Target, an ArsR family transcriptional regulator from Halobacteria: MSDTAPEGFEDPFAEQRRIRELLSQETRHLIIQLILGHPAHLVSLAELDYMIPKNEAAILDQLERLRKADILDVYVHEPNASTRNLPSKFWGPTERGVEILYEHNFLRGVPIARAVYEETKKSERVMRHEGAPRPDLPQGVTDALEFDEPESETPNAR

Starting minibinder: SSEEEELLELFELFMKMVAIHYVRHGLSESDYEDVVDKAKRAMRDEFDGADDIIDEYERRFRRR

A model of the two together, with the target as the first chain:
């Protein structure tokens, strides 16, 4: 019964259910929140692996699922590849990903995720990754994040 | 309300992640409490009614 729509007709709610299922899994939820909370909105696999209570392979599998759905993408900083064990690959949102995450209220949690990440004790390796140079997100993604993201500069925020 | 329950669930999710992280890596309870305090401050700074949500979190998940 799961897909009873006539051929050539799409259930108008099928995509919404697919997105909810994709976003409801705990590890994928945490990945998204940590990326959004990062000041650059770009994180290395090691930074995620440090925070999320799963092994690295499991985290990477969930990242690839989010990439396939066009929620996240990999952004590469080529100069790091030739520099002293710095990460060159960073995971961040796509423009479509930002739109979807806004619609599902994921952006409202960003200040909390940022506070958690900033205060959590980090290993030397993670601090090196945190300090590593990284590419700029595409302007469309940056603009979408700045428009939709709750700002700490609101008059009622401290 | 539905909004308050969503915020409570979100806050619990973050705190669960941090708790498991600190246990997994043998990090101090004092440092863990610093993270909890910082997260509570972020809640108060961002959301009206945060104190009720934090109180409910403490009652349901921390037991003080």
């Amino acid at each position: 019964m799961s897909d009873t729509a006539p051929e050539g007709f799409e259930d108008p709610f099928a995509e919404q259910r697919r997105i909810r299922e994709l976003l409801s899994q705990e590890t994928r939820h945490l990945i998204i929140q940590l990326i959004l909370g990062h000041p650059a909105h770009l994180v290395s696999l090691a930074e995620l692996d440090y925070m999320i209570p799963k092994n690295e392979a499991a985290i990477l599998d969930q990242l690839e699922r989010l990439r396939k759905a066009d929620i996240l993408d990999v952004y590469v900083h080529e100069p790091n590849a030739s520099t002293r064990n710095l990460p060159s690959k960073f995971w961040g949102p796509t423009e479509r990903g930002v739109e979807i995450l806004y619609e599902h209220n994921f952006l409202r949690g960003v200040p909390i995720a940022r506070a958690v990440y900033e205060e959590t004790k980090k290993s030397e390796r993670v601090m090196r990754h945190e300090g590593a140079p990284r590419p700029d997100l595409p302007q469309g993604v940056t603009d979408a994040l700045e428009f939709d993201e709750p700002e700490s500069e609101t008059p009622n925020a401290r | 309300s539905s909004e308050e329950e969503e915020l409570l669930e979100l806050f619990e999710l973050f705190m669960k992640m941090v708790a498991i992280h600190y246990v997994r890596h043998g990090l101090s309870e004092s440092d863990y409490e610093d993270v909890v305090d910082k997260a509570k401050r972020a809640m108060r700074d961002e959301f009206d009614g945060a104190d009720d949500i934090i109180d409910e979190y403490e009652r349901r998940f921390r037991r003080r």

All structures and mutation effects here come from a model's predictions, not from measurements.

## Trial 1: p.Tyr22Phe

Problem: The starting binder is the first working design. What does p.Tyr22Phe, removing a hydroxyl in helix 1, do?

Solution: It is predicted to be harmless, but is not kept. Tyr22 touches target Thr120 and hydrogen-bonds to the backbone of target Lys121. Phenylalanine holds neither contact, so both seem dispensable.

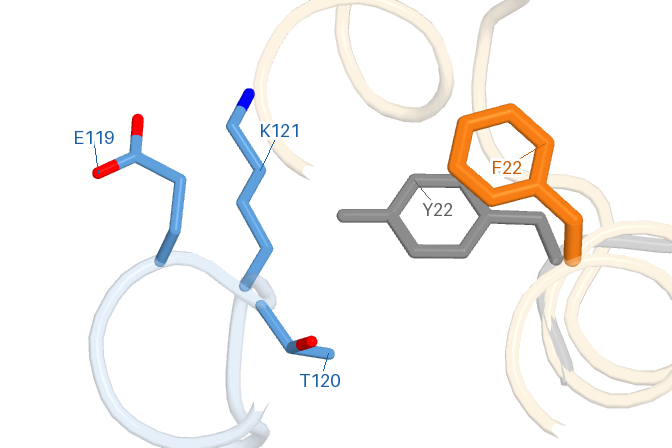
Mutation p.Tyr22Phe, old side chain gray and new orange, with target Glu119, Thr120 and Lys121 in blue. Only one of the repeated predictions is pictured each time, with dashes for its possible hydrogen bonds; the description keeps to bonds found in a majority of the models.

## Trial 2: p.Asp31Trp

Problem: How does p.Asp31Trp fare in helix 2?

Solution: The calculation strongly disfavors it, and it is dropped. Aspartate rests against target Lys121, whereas tryptophan meets target Thr120 and hydrogen-bonds to the backbone of target Glu119. A small acid may suit the lysine's surroundings better than a bulky ring.

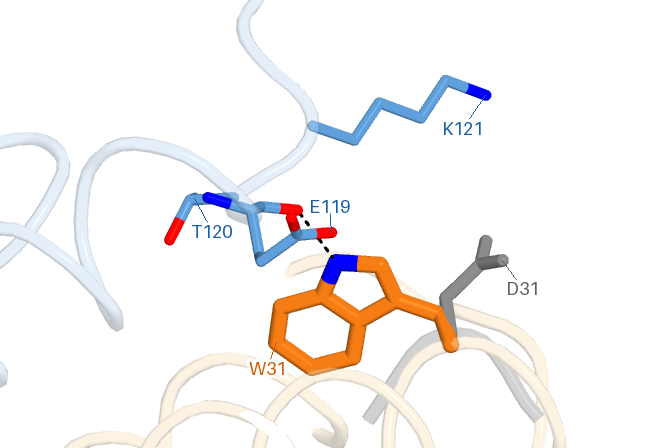
Mutation p.Asp31Trp with target Glu119, Thr120 and Lys121.

## Trial 3: p.Tyr22Glu

Problem: What happens when p.Tyr22Glu replaces a ring with an acid?

Solution: Predicted binding is about the same, and tyrosine stays. The contacts with target Thr120 and Lys121 vanish again, further suggesting that they contribute little.

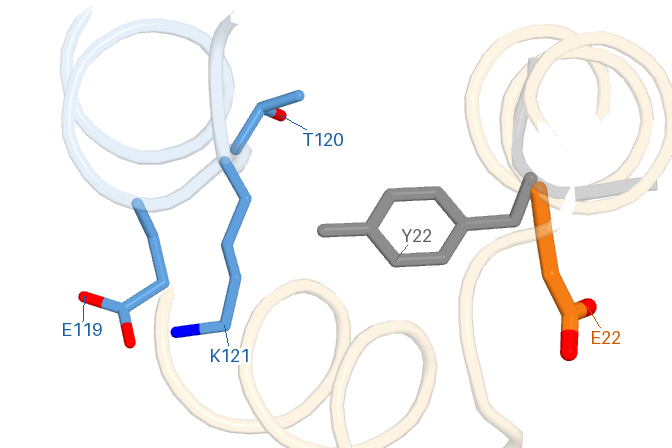
Mutation p.Tyr22Glu with target Glu119, Thr120 and Lys121.

## Trial 4: p.Phe47Tyr

Problem: What does p.Phe47Tyr, adding a hydroxyl in a binder loop, change?

Solution: The calculation is indifferent, so phenylalanine remains. Tyrosine retains target Arg108 but loses target Ile112, while binder Phe14 gains target Val116, possibly compensating.

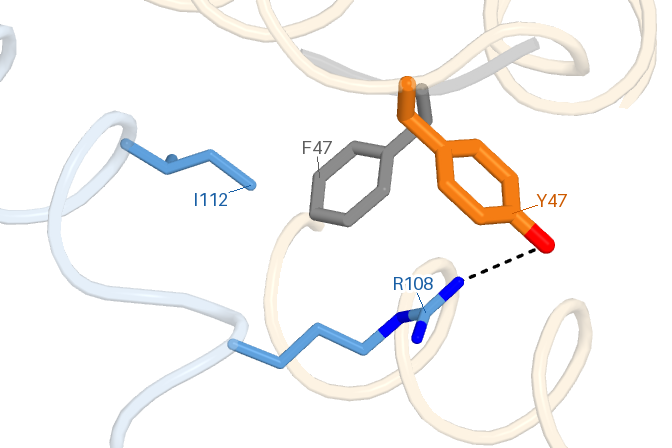
Mutation p.Phe47Tyr with target Arg108 and Ile112.

## Trial 5: p.Arg24Lys

Problem: In helix 1, p.Arg24Lys exchanges positive side chains. What follows?

Solution: It is predicted to be harmless, but is not adopted. Arginine's hydrogen bond to the backbone of target Ile52 gives way to a faint contact with target Asp49, so that bond appears nonessential.

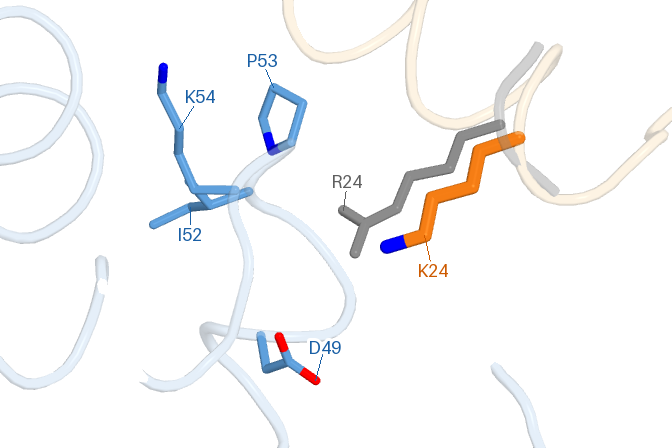
Mutation p.Arg24Lys with target Asp49, Ile52, Pro53 and Lys54.

## Trial 6: p.Val35Asn

Problem: How does the polar substitution p.Val35Asn fare in helix 2?

Solution: The variant is predicted to bind far worse and is discarded. Valine nestles against target Val116 and Glu119. Asparagine hydrogen-bonds to target Thr120 but leaves Val116, and binder Lys38 loses target Ala115. The new bond probably cannot repay the lost hydrophobic packing.

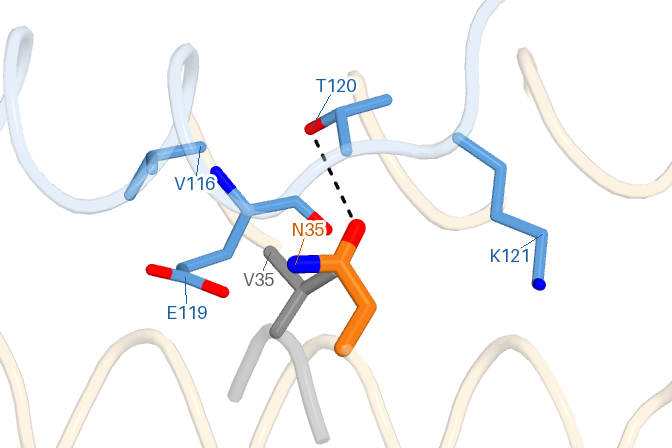
Mutation p.Val35Asn with target Val116, Glu119 and Thr120.

## Trial 7: p.Leu7Arg

Problem: What comes of adding charge early in helix 1 with p.Leu7Arg?

Solution: It is predicted to diminish binding, so leucine stays. Nonpolar contact with target Arg108 becomes a meeting of positive charges, which likely repel. Binder Glu46 also shifts from target Pro111 to a salt bridge with Arg108.

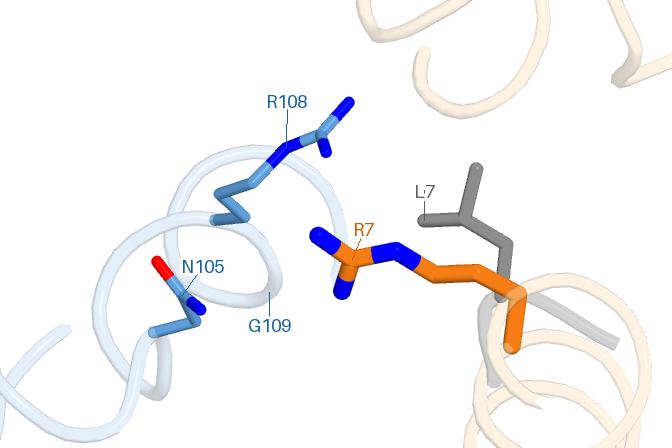
Mutation p.Leu7Arg with target Asn105, Arg108 and Gly109.

## Trial 8: p.Glu46Pro

Problem: What does p.Glu46Pro do at the end of helix 2?

Solution: By the model, this variant is far less likely to bind, and it is dropped. Glutamate's contact with target Pro111 disappears, and binder Phe47 loses target Arg108 and Ile112, though other contacts form. Proline, lacking a backbone amide hydrogen, may distort the helix end and adjoining loop.

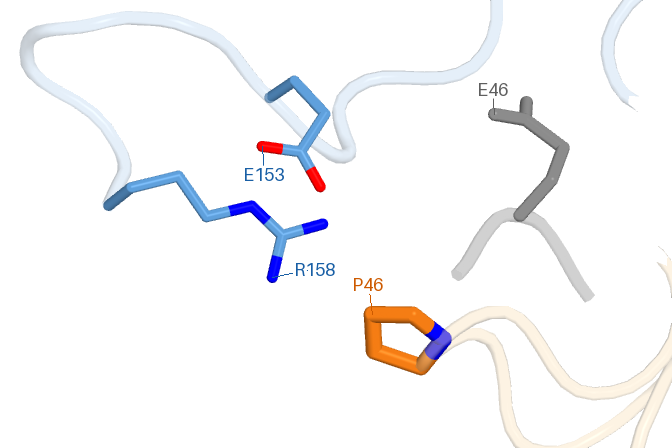
Mutation p.Glu46Pro, with the old binder overlaid on the new pose, and target Glu153 and Arg158.

## Trial 9: p.Glu46Leu

Problem: How does p.Glu46Leu, a helix-compatible substitution, compare with the working design?

Solution: It is disfavored by the calculation and set aside. Leucine keeps target Pro111 and adds target Ile112, but binder Phe47 loses target Arg108. Both replacements here disturb Phe47 and remove a negative charge, and either effect could matter.

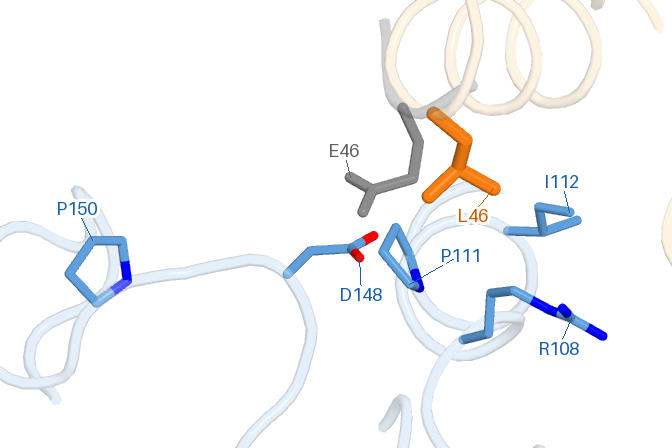
Mutation p.Glu46Leu with target Arg108, Pro111 and Ile112.

## Trial 10: p.Arg24Met

Problem: What if p.Arg24Met puts a long, uncharged side chain in helix 1?

Solution: This is predicted to be harmful, and arginine remains. Methionine lies against target Pro53 instead of hydrogen-bonding to target Ile52. Since lysine is tolerated, lost charge or polarity may be the cause.

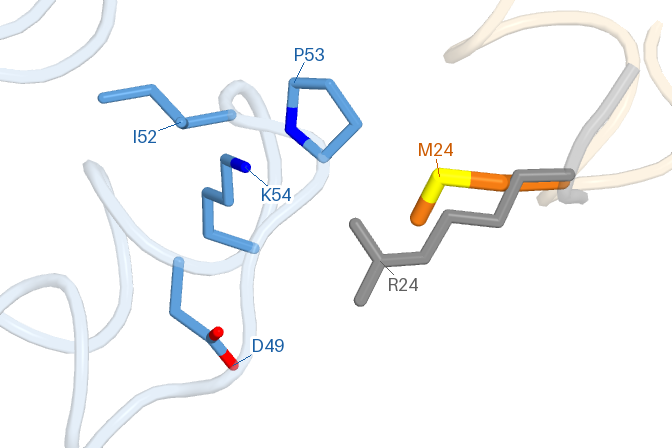
Mutation p.Arg24Met with target Asp49, Ile52 and Pro53.

## Trial 11: p.Leu7Ser

Problem: How does a small polar residue, from p.Leu7Ser, fare in helix 1?

Solution: Worse binding is predicted, so it is not kept. Serine only grazes target Arg108, which leucine leans against. Together with the arginine variant, this suggests that nonpolar bulk matters here.

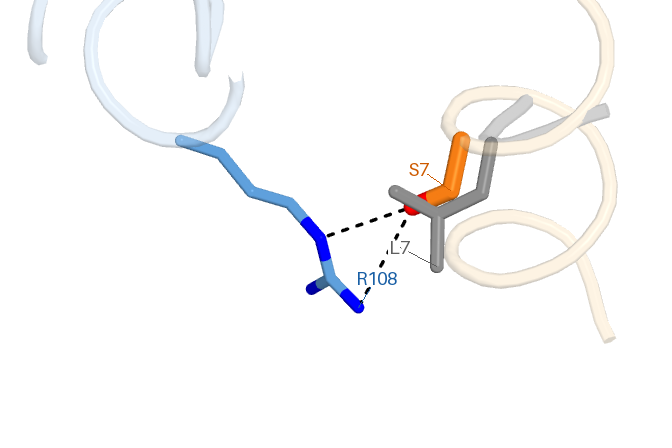
Mutation p.Leu7Ser with target Arg108.

## Trial 12: p.Arg24Ile

Problem: What does the branched side chain of p.Arg24Ile bring?

Solution: The calculation disfavors it, and arginine stays. Like methionine, isoleucine trades the bond to target Ile52 for contact with target Pro53. Hydrophobic contact seems a poor substitute for a positive group here.

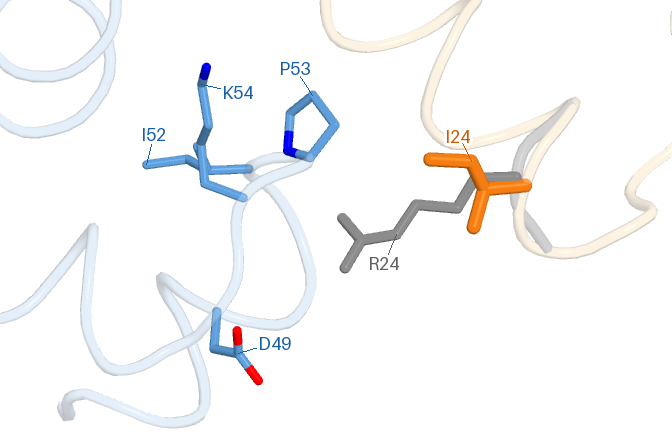
Mutation p.Arg24Ile with target Asp49, Ile52 and Pro53.

## Trial 13: p.Leu27Gln

Problem: What happens when p.Leu27Gln makes the loop between helices 1 and 2 more polar?

Solution: It is predicted to boost binding and joins the working design. Leucine skims target Tyr50, and glutamine only brushes target Thr120 and Lys121, which explains little. Elsewhere, binder Leu10 and Phe14 gain target Gly109, so helix 1 may settle differently.

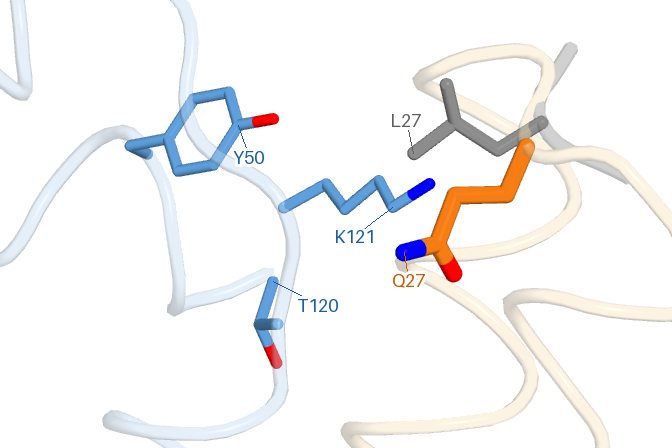
Mutation p.Leu27Gln with target Tyr50, Thr120 and Lys121.

## Trial 14: p.Asp48Tyr

Problem: What is the effect of p.Asp48Tyr in the loop after helix 2?

Solution: Predicted binding hardly moves, and aspartate is retained. Neither residue engages the target consistently, which may explain the tolerance, although binder Leu10 gains target His29.

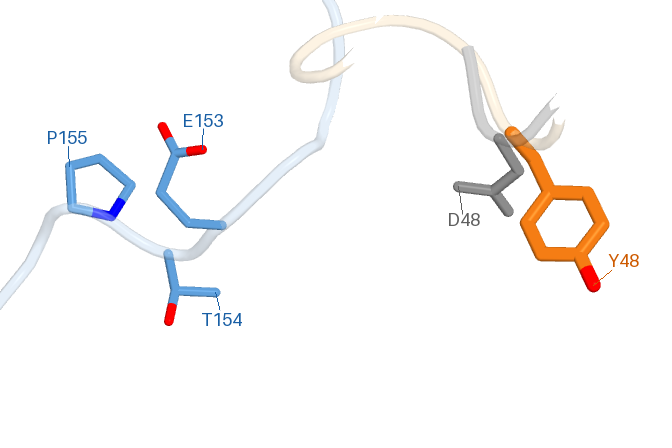
Mutation p.Asp48Tyr with target Glu153, Thr154 and Pro155.

## Trial 15: p.Ile20Ala

Problem: In helix 1, p.Ile20Ala trims a side chain to a methyl group. What follows?

Solution: The variant is predicted to bind better and becomes the working design. Both residues touch target Pro53, so the contacts offer no explanation. Alanine may allow a closer approach, or help through its greater helix propensity.

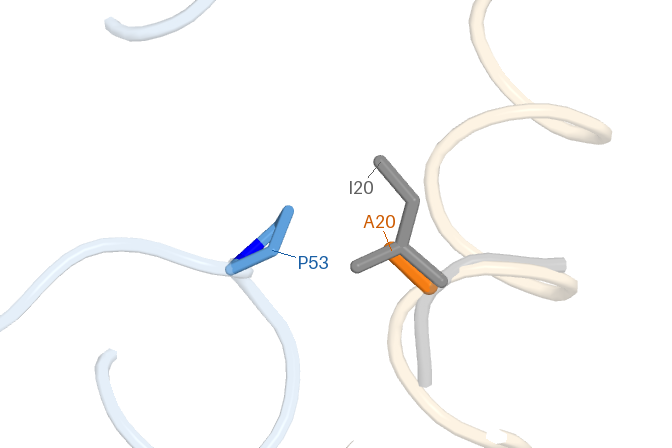
Mutation p.Ile20Ala with target Pro53.

## Trial 16: p.His21Thr

Problem: How does p.His21Thr fare one position further along?

Solution: The calculation has no clear preference, so histidine stays. His21 touches target Tyr50 and Thr120 and hydrogen-bonds to the Tyr50 backbone. Threonine merely grazes these and target Met51, suggesting that the ring is dispensable.

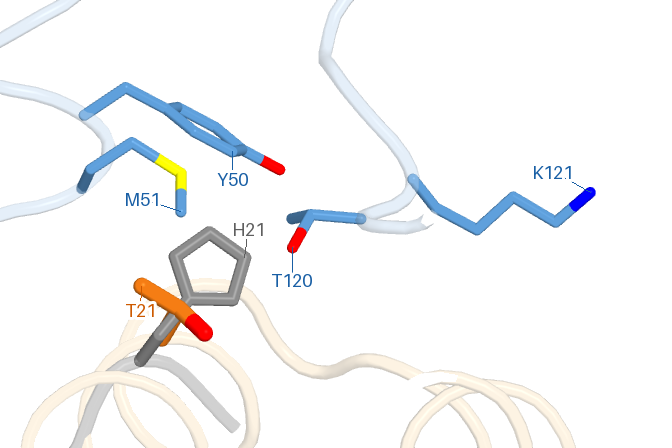
Mutation p.His21Thr with target Tyr50, Met51 and Thr120.

## Trial 17: p.Phe14Leu

Problem: What does p.Phe14Leu do in the middle of helix 1?

Solution: It is predicted to be harmless, but is not adopted. Leucine keeps target Ile112 and Ala113 while losing Leu30, Gln33 and Gly109. Binder Leu10 picks up target Gln33, perhaps offsetting the loss.

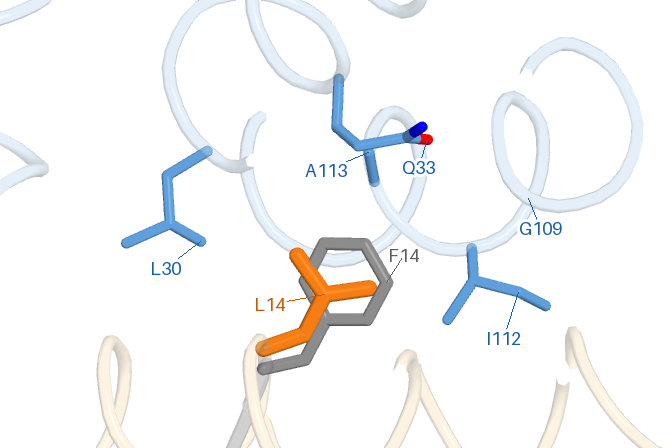
Mutation p.Phe14Leu with target Leu30, Gln33, Gly109, Ile112 and Ala113.

## Trial 18: p.Leu13Met

Problem: What about the neighboring mutation p.Leu13Met?

Solution: By the model, binding is about equally likely, and leucine remains. Both side chains sit against target Glu26, His29 and Leu30, so either hydrophobic shape appears to fit.

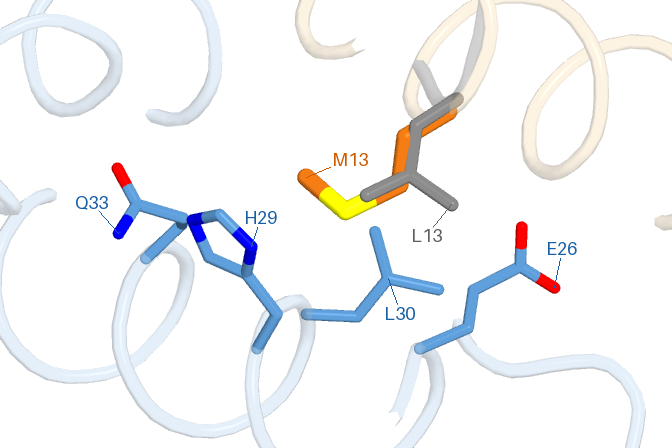
Mutation p.Leu13Met with target Glu26, His29 and Leu30.

## Trial 19: p.His21Asn

Problem: What results when p.His21Asn replaces a helix 1 ring with an amide?

Solution: It is predicted to be neutral and is not kept. The backbone hydrogen bond moves from target Tyr50 to Met51. Binder Arg24 gains a bond to the Tyr50 backbone but loses its salt bridge with target Asp49, in what may be an even exchange.

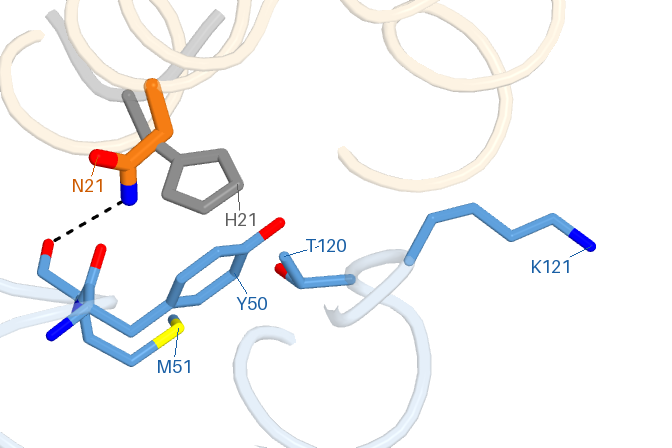
Mutation p.His21Asn with target Tyr50, Met51 and Thr120.

## What the predictions favor

The best design carries p.Ile20Ala and p.Leu27Gln and is predicted to bind far better than the start.

Final sequence: SSEEEELLELFELFMKMVAAHYVRHGQSESDYEDVVDKAKRAMRDEFDGADDIIDEYERRFRRR

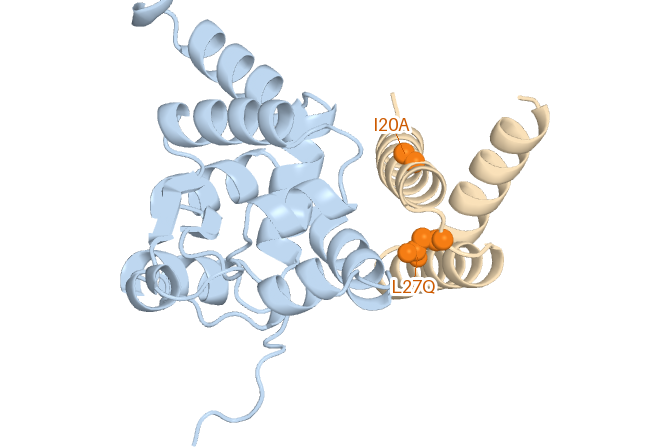
The final complex, target pale blue and binder pale orange, with the changed side chains Ala20 and Gln27 as orange spheres.

The predictions favor a hydrophobic center. Binder Leu13, Phe14 and Met17 gather around target Leu30, while binder Val18, Val35, Ala42, Met43 and Phe47 cover target Ile112 and Val116. Conservative substitutions are tolerated at binder positions 13, 14 and 47. Nonpolar side chains are preferred at position 7, against target Arg108, and especially at 35.

Around this center, the model favors a binder with small alanine at 20, a positive residue at 24, polar glutamine at 27, and acids at 31 and 46. Positions 21, 22 and 48 accept the substitutions tried. The predictions argue against arginine or serine at 7, hydrophobic residues at 24 and leucine at 46, and most strongly against tryptophan at 31, asparagine at 35 and proline at 46.